Q: How does a binder grip a patch of leucines, valine and methionine bordered by charged side chains? That is the problem on the quinol monooxygenase YgiN from Pseudoduganella.

The target is: MIAISARITLAPEFTAAFGQAAAAIIAPTREESGCNYYVFGRDIEDANVILISEEWASEEALLDHLKSAHITDFLKKTQAMKMLGLEVKKYRVSSVGGMDS

The starting nanobody is: QVQLQESGGGLVQPGGSLRLSCAASGLTSSILTMGWFRQAPGKEREFVAMILSLVDHTDYADSVKGRFTISRDNGKNTVYLQMDSLKPEDTAVYYCAASRYPSDPALKEGGDVSWGQGTQVTVSS

Here is the predicted structure of the unmutated complex.
Amino acid sequence: MIAISARITLAPEFTAAFGQAAAAIIAPTREESGCNYYVFGRDIEDANVILISEEWASEEALLDHLKSAHITDFLKKTQAMKMLGLEVKKYRVSSVGGMDS
Amino acid sequence: QVQLQESGGGLVQPGGSLRLSCAASGLTSSILTMGWFRQAPGKEREFVAMILSLVDHTDYADSVKGRFTISRDNGKNTVYLQMDSLKPEDTAVYYCAASRYPSDPALKEGGDVSWGQGTQVTVSS
Repeated sequence: MIAISARITLAPEFTAAFGQAAAAIIAPTREESGCNYYVFGRDIEDANVILISEEWASEEALLDHLKSAHITDFLKKTQAMKMLGLEVKKYRVSSVGGMDS
Repeated sequence: QVQLQESGGGLVQPGGSLRLSCAASGLTSSILTMGWFRQAPGKEREFVAMILSLVDHTDYADSVKGRFTISRDNGKNTVYLQMDSLKPEDTAVYYCAASRYPSDPALKEGGDVSWGQGTQVTVSS
């Protein structure tokens, strides 16, 4: 299983447009067979920071997502938007369980 | 800011080999896609090869498939282009490119991409 944690800092003039583009990919992404979890959130301390949390069943599922029409369209719409920072971490996860696991 | 420095270009005979290197420095944690482009005199810059960081995936222009291989080191700050079976039509300035986007449309379509200064490859008969 693959987990993704991303932190995107946007130039303030792009925050609204980025959010509109991101909203369009949520439902299609959650419908992908290998998508276990997919959420965009706003940093409570900085409205220009977007946090993304993802879980994918496999590396193949993540690759299929990155090649999808909705992600391809999202990347085209956002490629001219100025990002002031980007941090992405990938976790290879052997097991996931509840707090009593 | 990301800075890219290419090396390894030169003059080679047809059928020969070269290995290009691209070292990235600065804010390298934001790099999710790296690749190589080339520009021959009087032509537009064209895609050669790319490698993704989030998954183990590479892509190549049709004209170089089977002859060129892109790779990264374990530190992920350096990418290489192994060029084998070189032809006169491979003569160009080769540019390293880096993008913060996790897949190929931004790199191939010239979005927000960081570029190196280029290294000359000359294949002469």

A: It has to suit both chemistries, across helices and a strand. None of these binders has been made or assayed; structures and outcomes alike are predictions. Numbering is sequential along each chain, not by antibody convention. Replacements are always in the binder, and each design builds on the best so far, the parent.

Q: What about leucine 54 to arginine, proline 102 to serine and serine 103 to valine?

A: The Leu54 backbone hydrogen-bonds to target Lys90, Pro102 rests on target Leu66 and Leu75, and Ser103 bonds to the Leu66 backbone. Predicted binding is far weaker. No reliable pose emerges, and the blame cannot be divided.

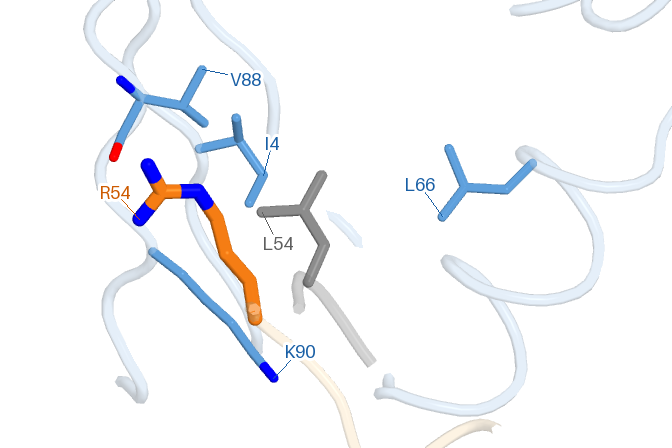
Leucine 54 to arginine, overlaid on the parent's pose near target Val88 and Lys90, with the old side chain gray, the new orange and the target blue. The close-ups each come from a single predicted structure, whose polar contacts are dashed; the text follows the consensus of the predictions, so the two can differ.

Q: And leucine 32 to glutamine?

A: Leu32, in CDR1, lies against target Val88. The replacement is expected to hurt. The pose is uncertain, but a polar amide probably suits valine less well than leucine does.

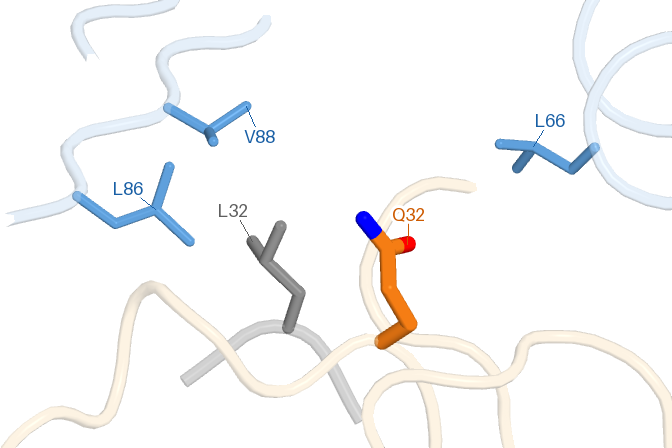
Leucine 32 to glutamine, near target Leu86 and Val88.

Q: Leucine 54 to glutamine, valine 55 to isoleucine and glycine 111 to threonine?

A: In CDR2, Leu54 bonds to target Lys90 and Val55 nestles among target Leu62, Leu63 and Leu66. Gly111 grazes target Gln79. This is a much poorer predicted binder, with no dependable pose to explain why.

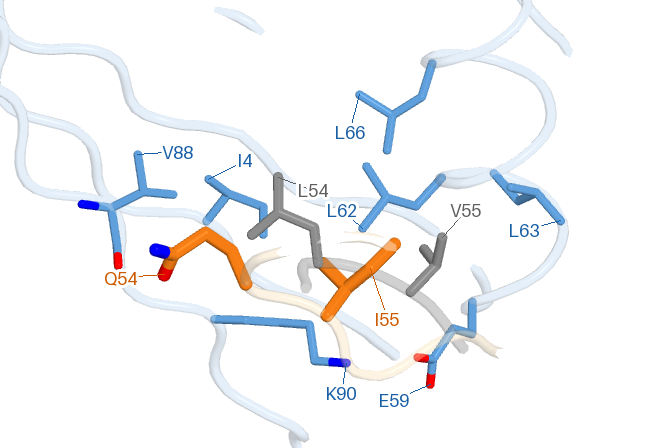
Valine 55 to isoleucine and leucine 54 to glutamine, near target Leu62, Leu63 and Lys90.

Q: How about arginine 100 to aspartate, alanine 106 to leucine and aspartate 112 to glycine?

A: In CDR3, Arg100 leans on target Met83 and Leu86, while the other two skim target Gln79. The combination is computed to be favorable and becomes the parent. Asp100 keeps the Leu86 contact, Leu106 lightly reaches target Leu75, Lys76 and Gln79, and Gly112 has no steady partner. Binder Ser30 gains hydrogen bonds to the target backbone at Leu86 and Val88. Better seating on that strand may contribute, though no single replacement can be credited.

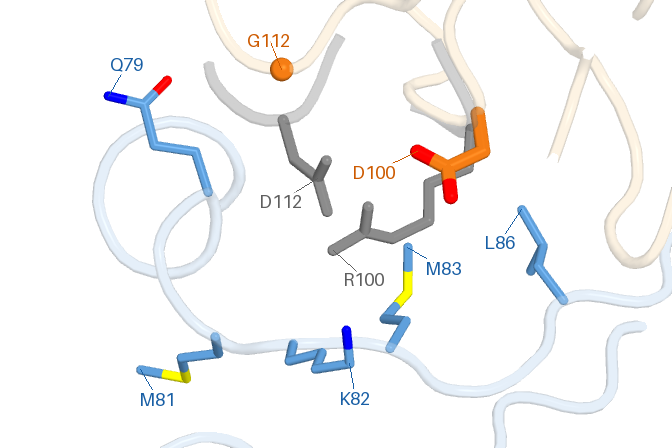
Arginine 100 to aspartate and aspartate 112 to glycine, near target Gln79, Met83 and Leu86.

Q: Serine 30 to arginine, aspartate 100 to arginine and proline 102 to tryptophan?

A: Ser30 makes those strand bonds, Asp100 touches target Leu86, and Pro102 covers target Leu66 and Leu75. The design is far inferior by the score. It finds no clear placement, perhaps because three larger side chains crowd the interface.

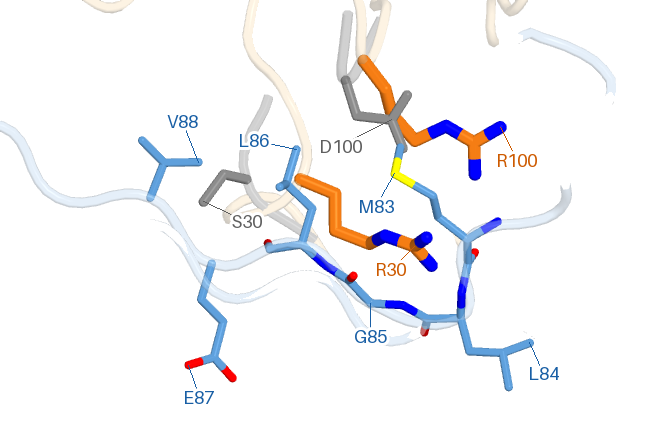
Serine 30 and aspartate 100, each to arginine, overlaid on the parent's pose near target Met83, Leu86 and Val88.

Q: What does aspartate 104 to isoleucine do?

A: Asp104 has no lasting target contact. Predicted binding is much weaker. Ile104 forms a backbone-to-backbone hydrogen bond with target Leu66 and touches target Lys67, and binder Leu52 also meets Leu66. However, binder Ser29 and Ser30 lose hydrogen bonds to the target strand, which may outweigh those gains.

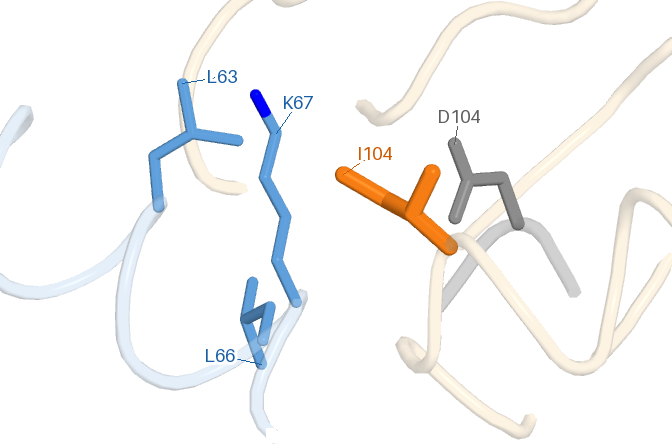
Aspartate 104 to isoleucine, near target Leu66 and Lys67.

Q: Serine 30 to histidine, leucine 54 to asparagine and valine 55 to histidine?

A: Ser30 holds the target strand, Leu54 bonds to target Lys90, and Val55 meets target Glu59 and the neighboring leucines. The set is computed to be strongly unfavorable. No pose is trustworthy; histidine may be too large and polar for the valine's niche.

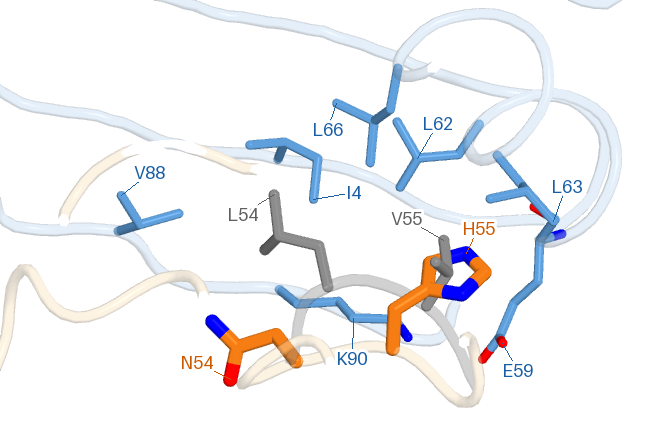
Valine 55 to histidine and leucine 54 to asparagine, overlaid on the parent's pose near target Glu59, Leu63 and Lys90.

Q: And tyrosine 101 to alanine, aspartate 104 to isoleucine and leucine 107 to methionine?

A: Tyr101 rests on target Gln79 and bonds to its backbone; the others lack steady contacts. This is a better predicted binder and the new parent. Ala101 meets target Leu75, Ile104 again engages target Leu66 and Lys67, and Met107 stays unengaged. Binder Ser103 shifts its packing from target Leu66 to Thr72, adding a hydrogen bond, while binder Leu54 reaches Leu66. Since Ile104 alone is unfavorable, context matters: perhaps removing the tyrosine ring lets CDR3 resettle.

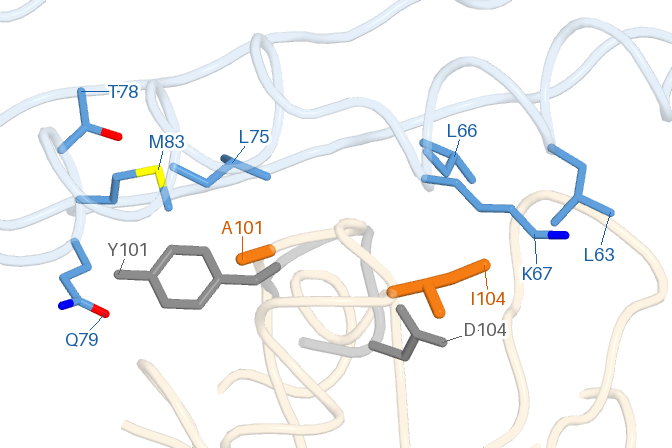
Tyrosine 101 to alanine and aspartate 104 to isoleucine, near target Leu66, Lys67, Leu75 and Gln79.

Q: Leucine 106 to lysine?

A: Leu106 now lies against target Leu75 and Lys76. The replacement is expected to hurt badly. No reliable pose results, plausibly because a positive charge replaces hydrophobic packing beside another lysine.

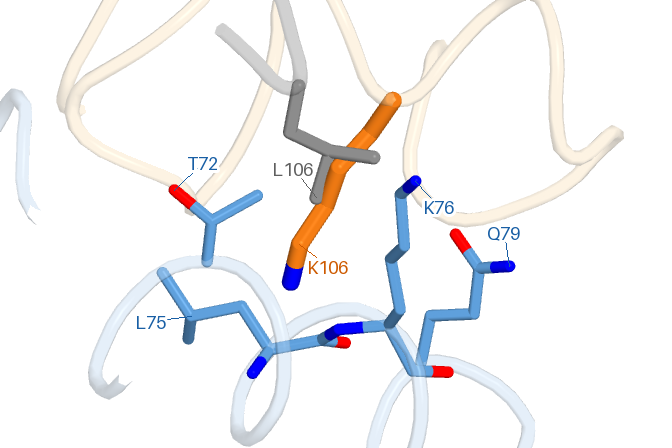
Leucine 106 to lysine, overlaid on the parent's pose near target Leu75 and Lys76.

Q: What of aspartate 56 to lysine, proline 102 to methionine and serine 103 to valine?

A: The Asp56 backbone bonds to target Glu59, Pro102 covers target Leu66 and Leu75, and Ser103 bonds to target Thr72. Predicted binding is far weaker, and the placement is unresolved. Losing proline's rigidity or serine's hydroxyl could matter.

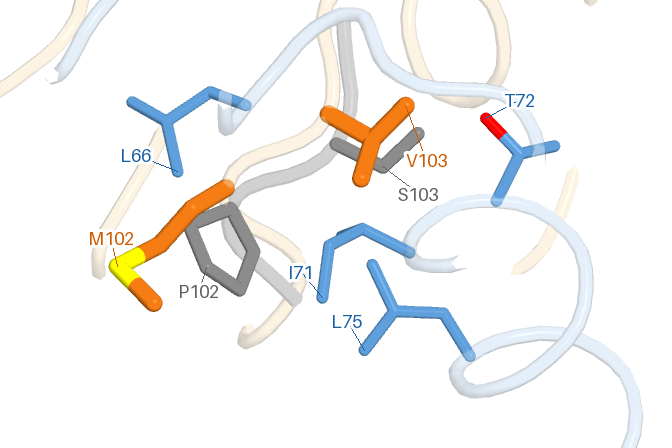
Serine 103 to valine and proline 102 to methionine, near target Leu66, Thr72 and Leu75.

Q: Serine 30 to glycine, leucine 32 to tryptophan and valine 55 to isoleucine?

A: Ser30 touches target Leu86, Leu32 touches target Val88, and Val55 meets target Leu62 and Leu63. The design is inferior by the score. Gly30 and Trp32 disengage, and Ile55 sits on target Glu59 and Leu63. Binder Ser29 and Ile31 take over the strand contacts, apparently without compensating fully.

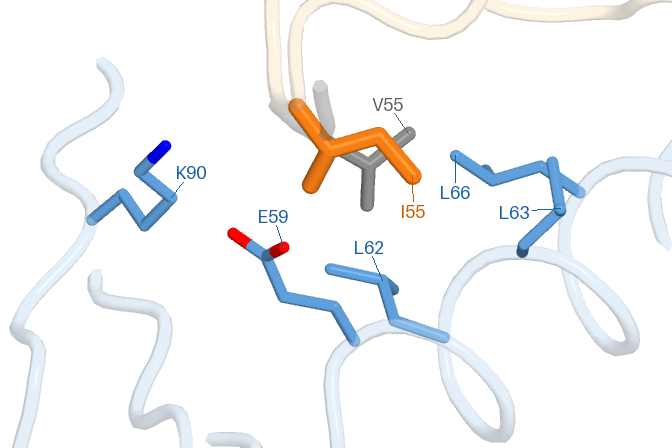
Valine 55 to isoleucine, near target Glu59, Leu62 and Leu63.

Q: How does leucine 32 to valine fare?

A: Leu32 covers target Val88. The replacement is computed to be unfavorable. Val32 loses that contact, suggesting that hydrophobicity without sufficient reach is not enough.

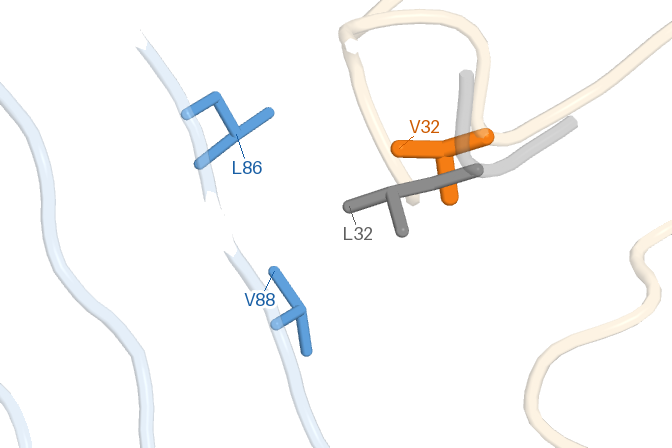
Leucine 32 to valine, near target Leu86 and Val88.

Q: Leucine 52 to isoleucine, aspartate 100 to arginine and isoleucine 104 to threonine?

A: Leu52 brushes target Leu63 and Leu66, Asp100 touches target Leu86, and Ile104 holds target Leu66 and Lys67. This is a poorer predicted binder. Arg100 bonds to the target backbone at Thr78, Gln79 and Met81, but Ile52 and Thr104 lack steady contacts, and binder Ser103 loses its bond to target Thr72. The new bonds seem not to repay those losses.

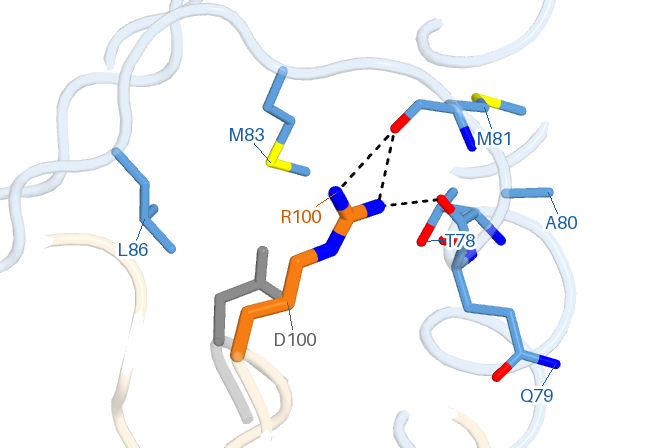
Aspartate 100 to arginine, near target Thr78, Gln79 and Met81.

Q: And leucine 106 to isoleucine?

A: Leu106 rests on target Leu75 and Lys76. Predicted binding is weaker. Ile106 keeps both partners, but binder Asp56 and Ser103 lose hydrogen bonds, and binder Ala101 leaves Leu75. Branching nearer the backbone may nudge the loop out of place.

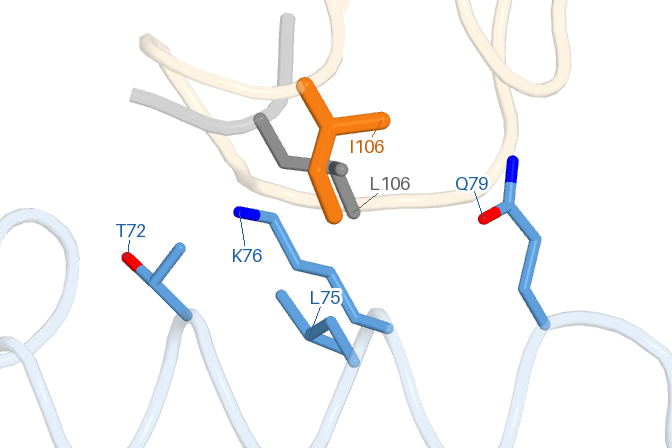
Leucine 106 to isoleucine, near target Leu75 and Lys76.

Q: Leucine 52 to serine?

A: Leu52 only skims target Leu63 and Leu66. The replacement is expected to help and is carried forward. Ser52 makes no steady contact, but binder Val55 regains target Leu66. A smaller neighbor may let it settle closer.

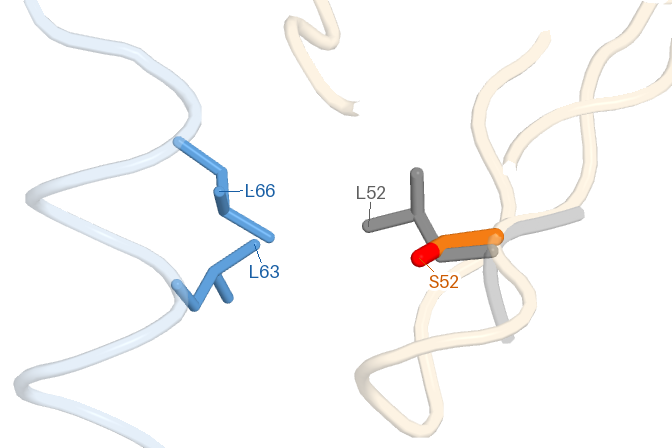
Leucine 52 to serine, near target Leu63 and Leu66.

Q: What about leucine 32 to lysine, serine 103 to arginine and glycine 111 to lysine?

A: Leu32 meets target Val88, Ser103 bonds to target Thr72, and Gly111 grazes target Gln79. The design is far inferior by the score and has no convincing pose. Three added positive charges probably suit a lysine-bordered hydrophobic patch poorly.

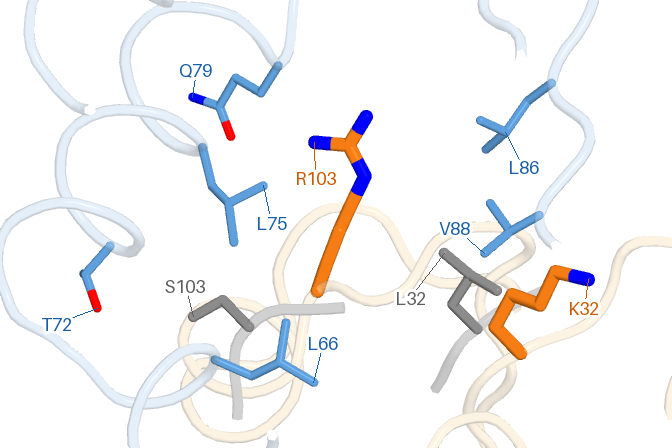
Serine 103 to arginine and leucine 32 to lysine, near target Thr72 and Val88.

Q: Which design is best overall?

A: The one carrying Ser52, Asp100, Ala101, Ile104, Leu106, Met107 and Gly112. It is a far better predicted binder than the start, with a confidently modelled interface.

Its sequence is: QVQLQESGGGLVQPGGSLRLSCAASGLTSSILTMGWFRQAPGKEREFVAMISSLVDHTDYADSVKGRFTISRDNGKNTVYLQMDSLKPEDTAVYYCAASDAPSIPLMKEGGGVSWGQGTQVTVSS

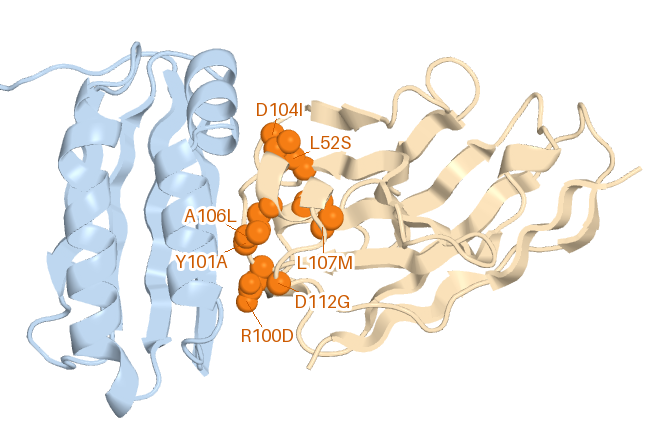
The whole final complex, target pale blue and binder pale orange, with side chains that differ from the start as orange spheres.

Q: So what does this target want from a binder?

A: The predictions favor closely fitted nonpolar side chains: Leu32 on target Val88, Leu54 and Val55 around target Leu66, Ala101 and Pro102 on target Leu75, and Leu106 on target Leu75 and Lys76. Small residues suit binder positions 30, 52 and 103.

Polar contacts frame this packing. Binder Ser103 bonds to target Thr72, binder Glu109 forms a salt bridge with target Lys76, and the binder backbone at 54, 56, 104 and 112 bonds to target Lys90, Glu59, Leu66 and Gln79, respectively. Ile104 is favored only alongside other replacements.

The predictions argue against shortening Leu32 or making it polar, and against lysine or isoleucine at 106. Less certainly, since those replacements come in groups, they disfavor added bulk or positive charge at the closely packed positions.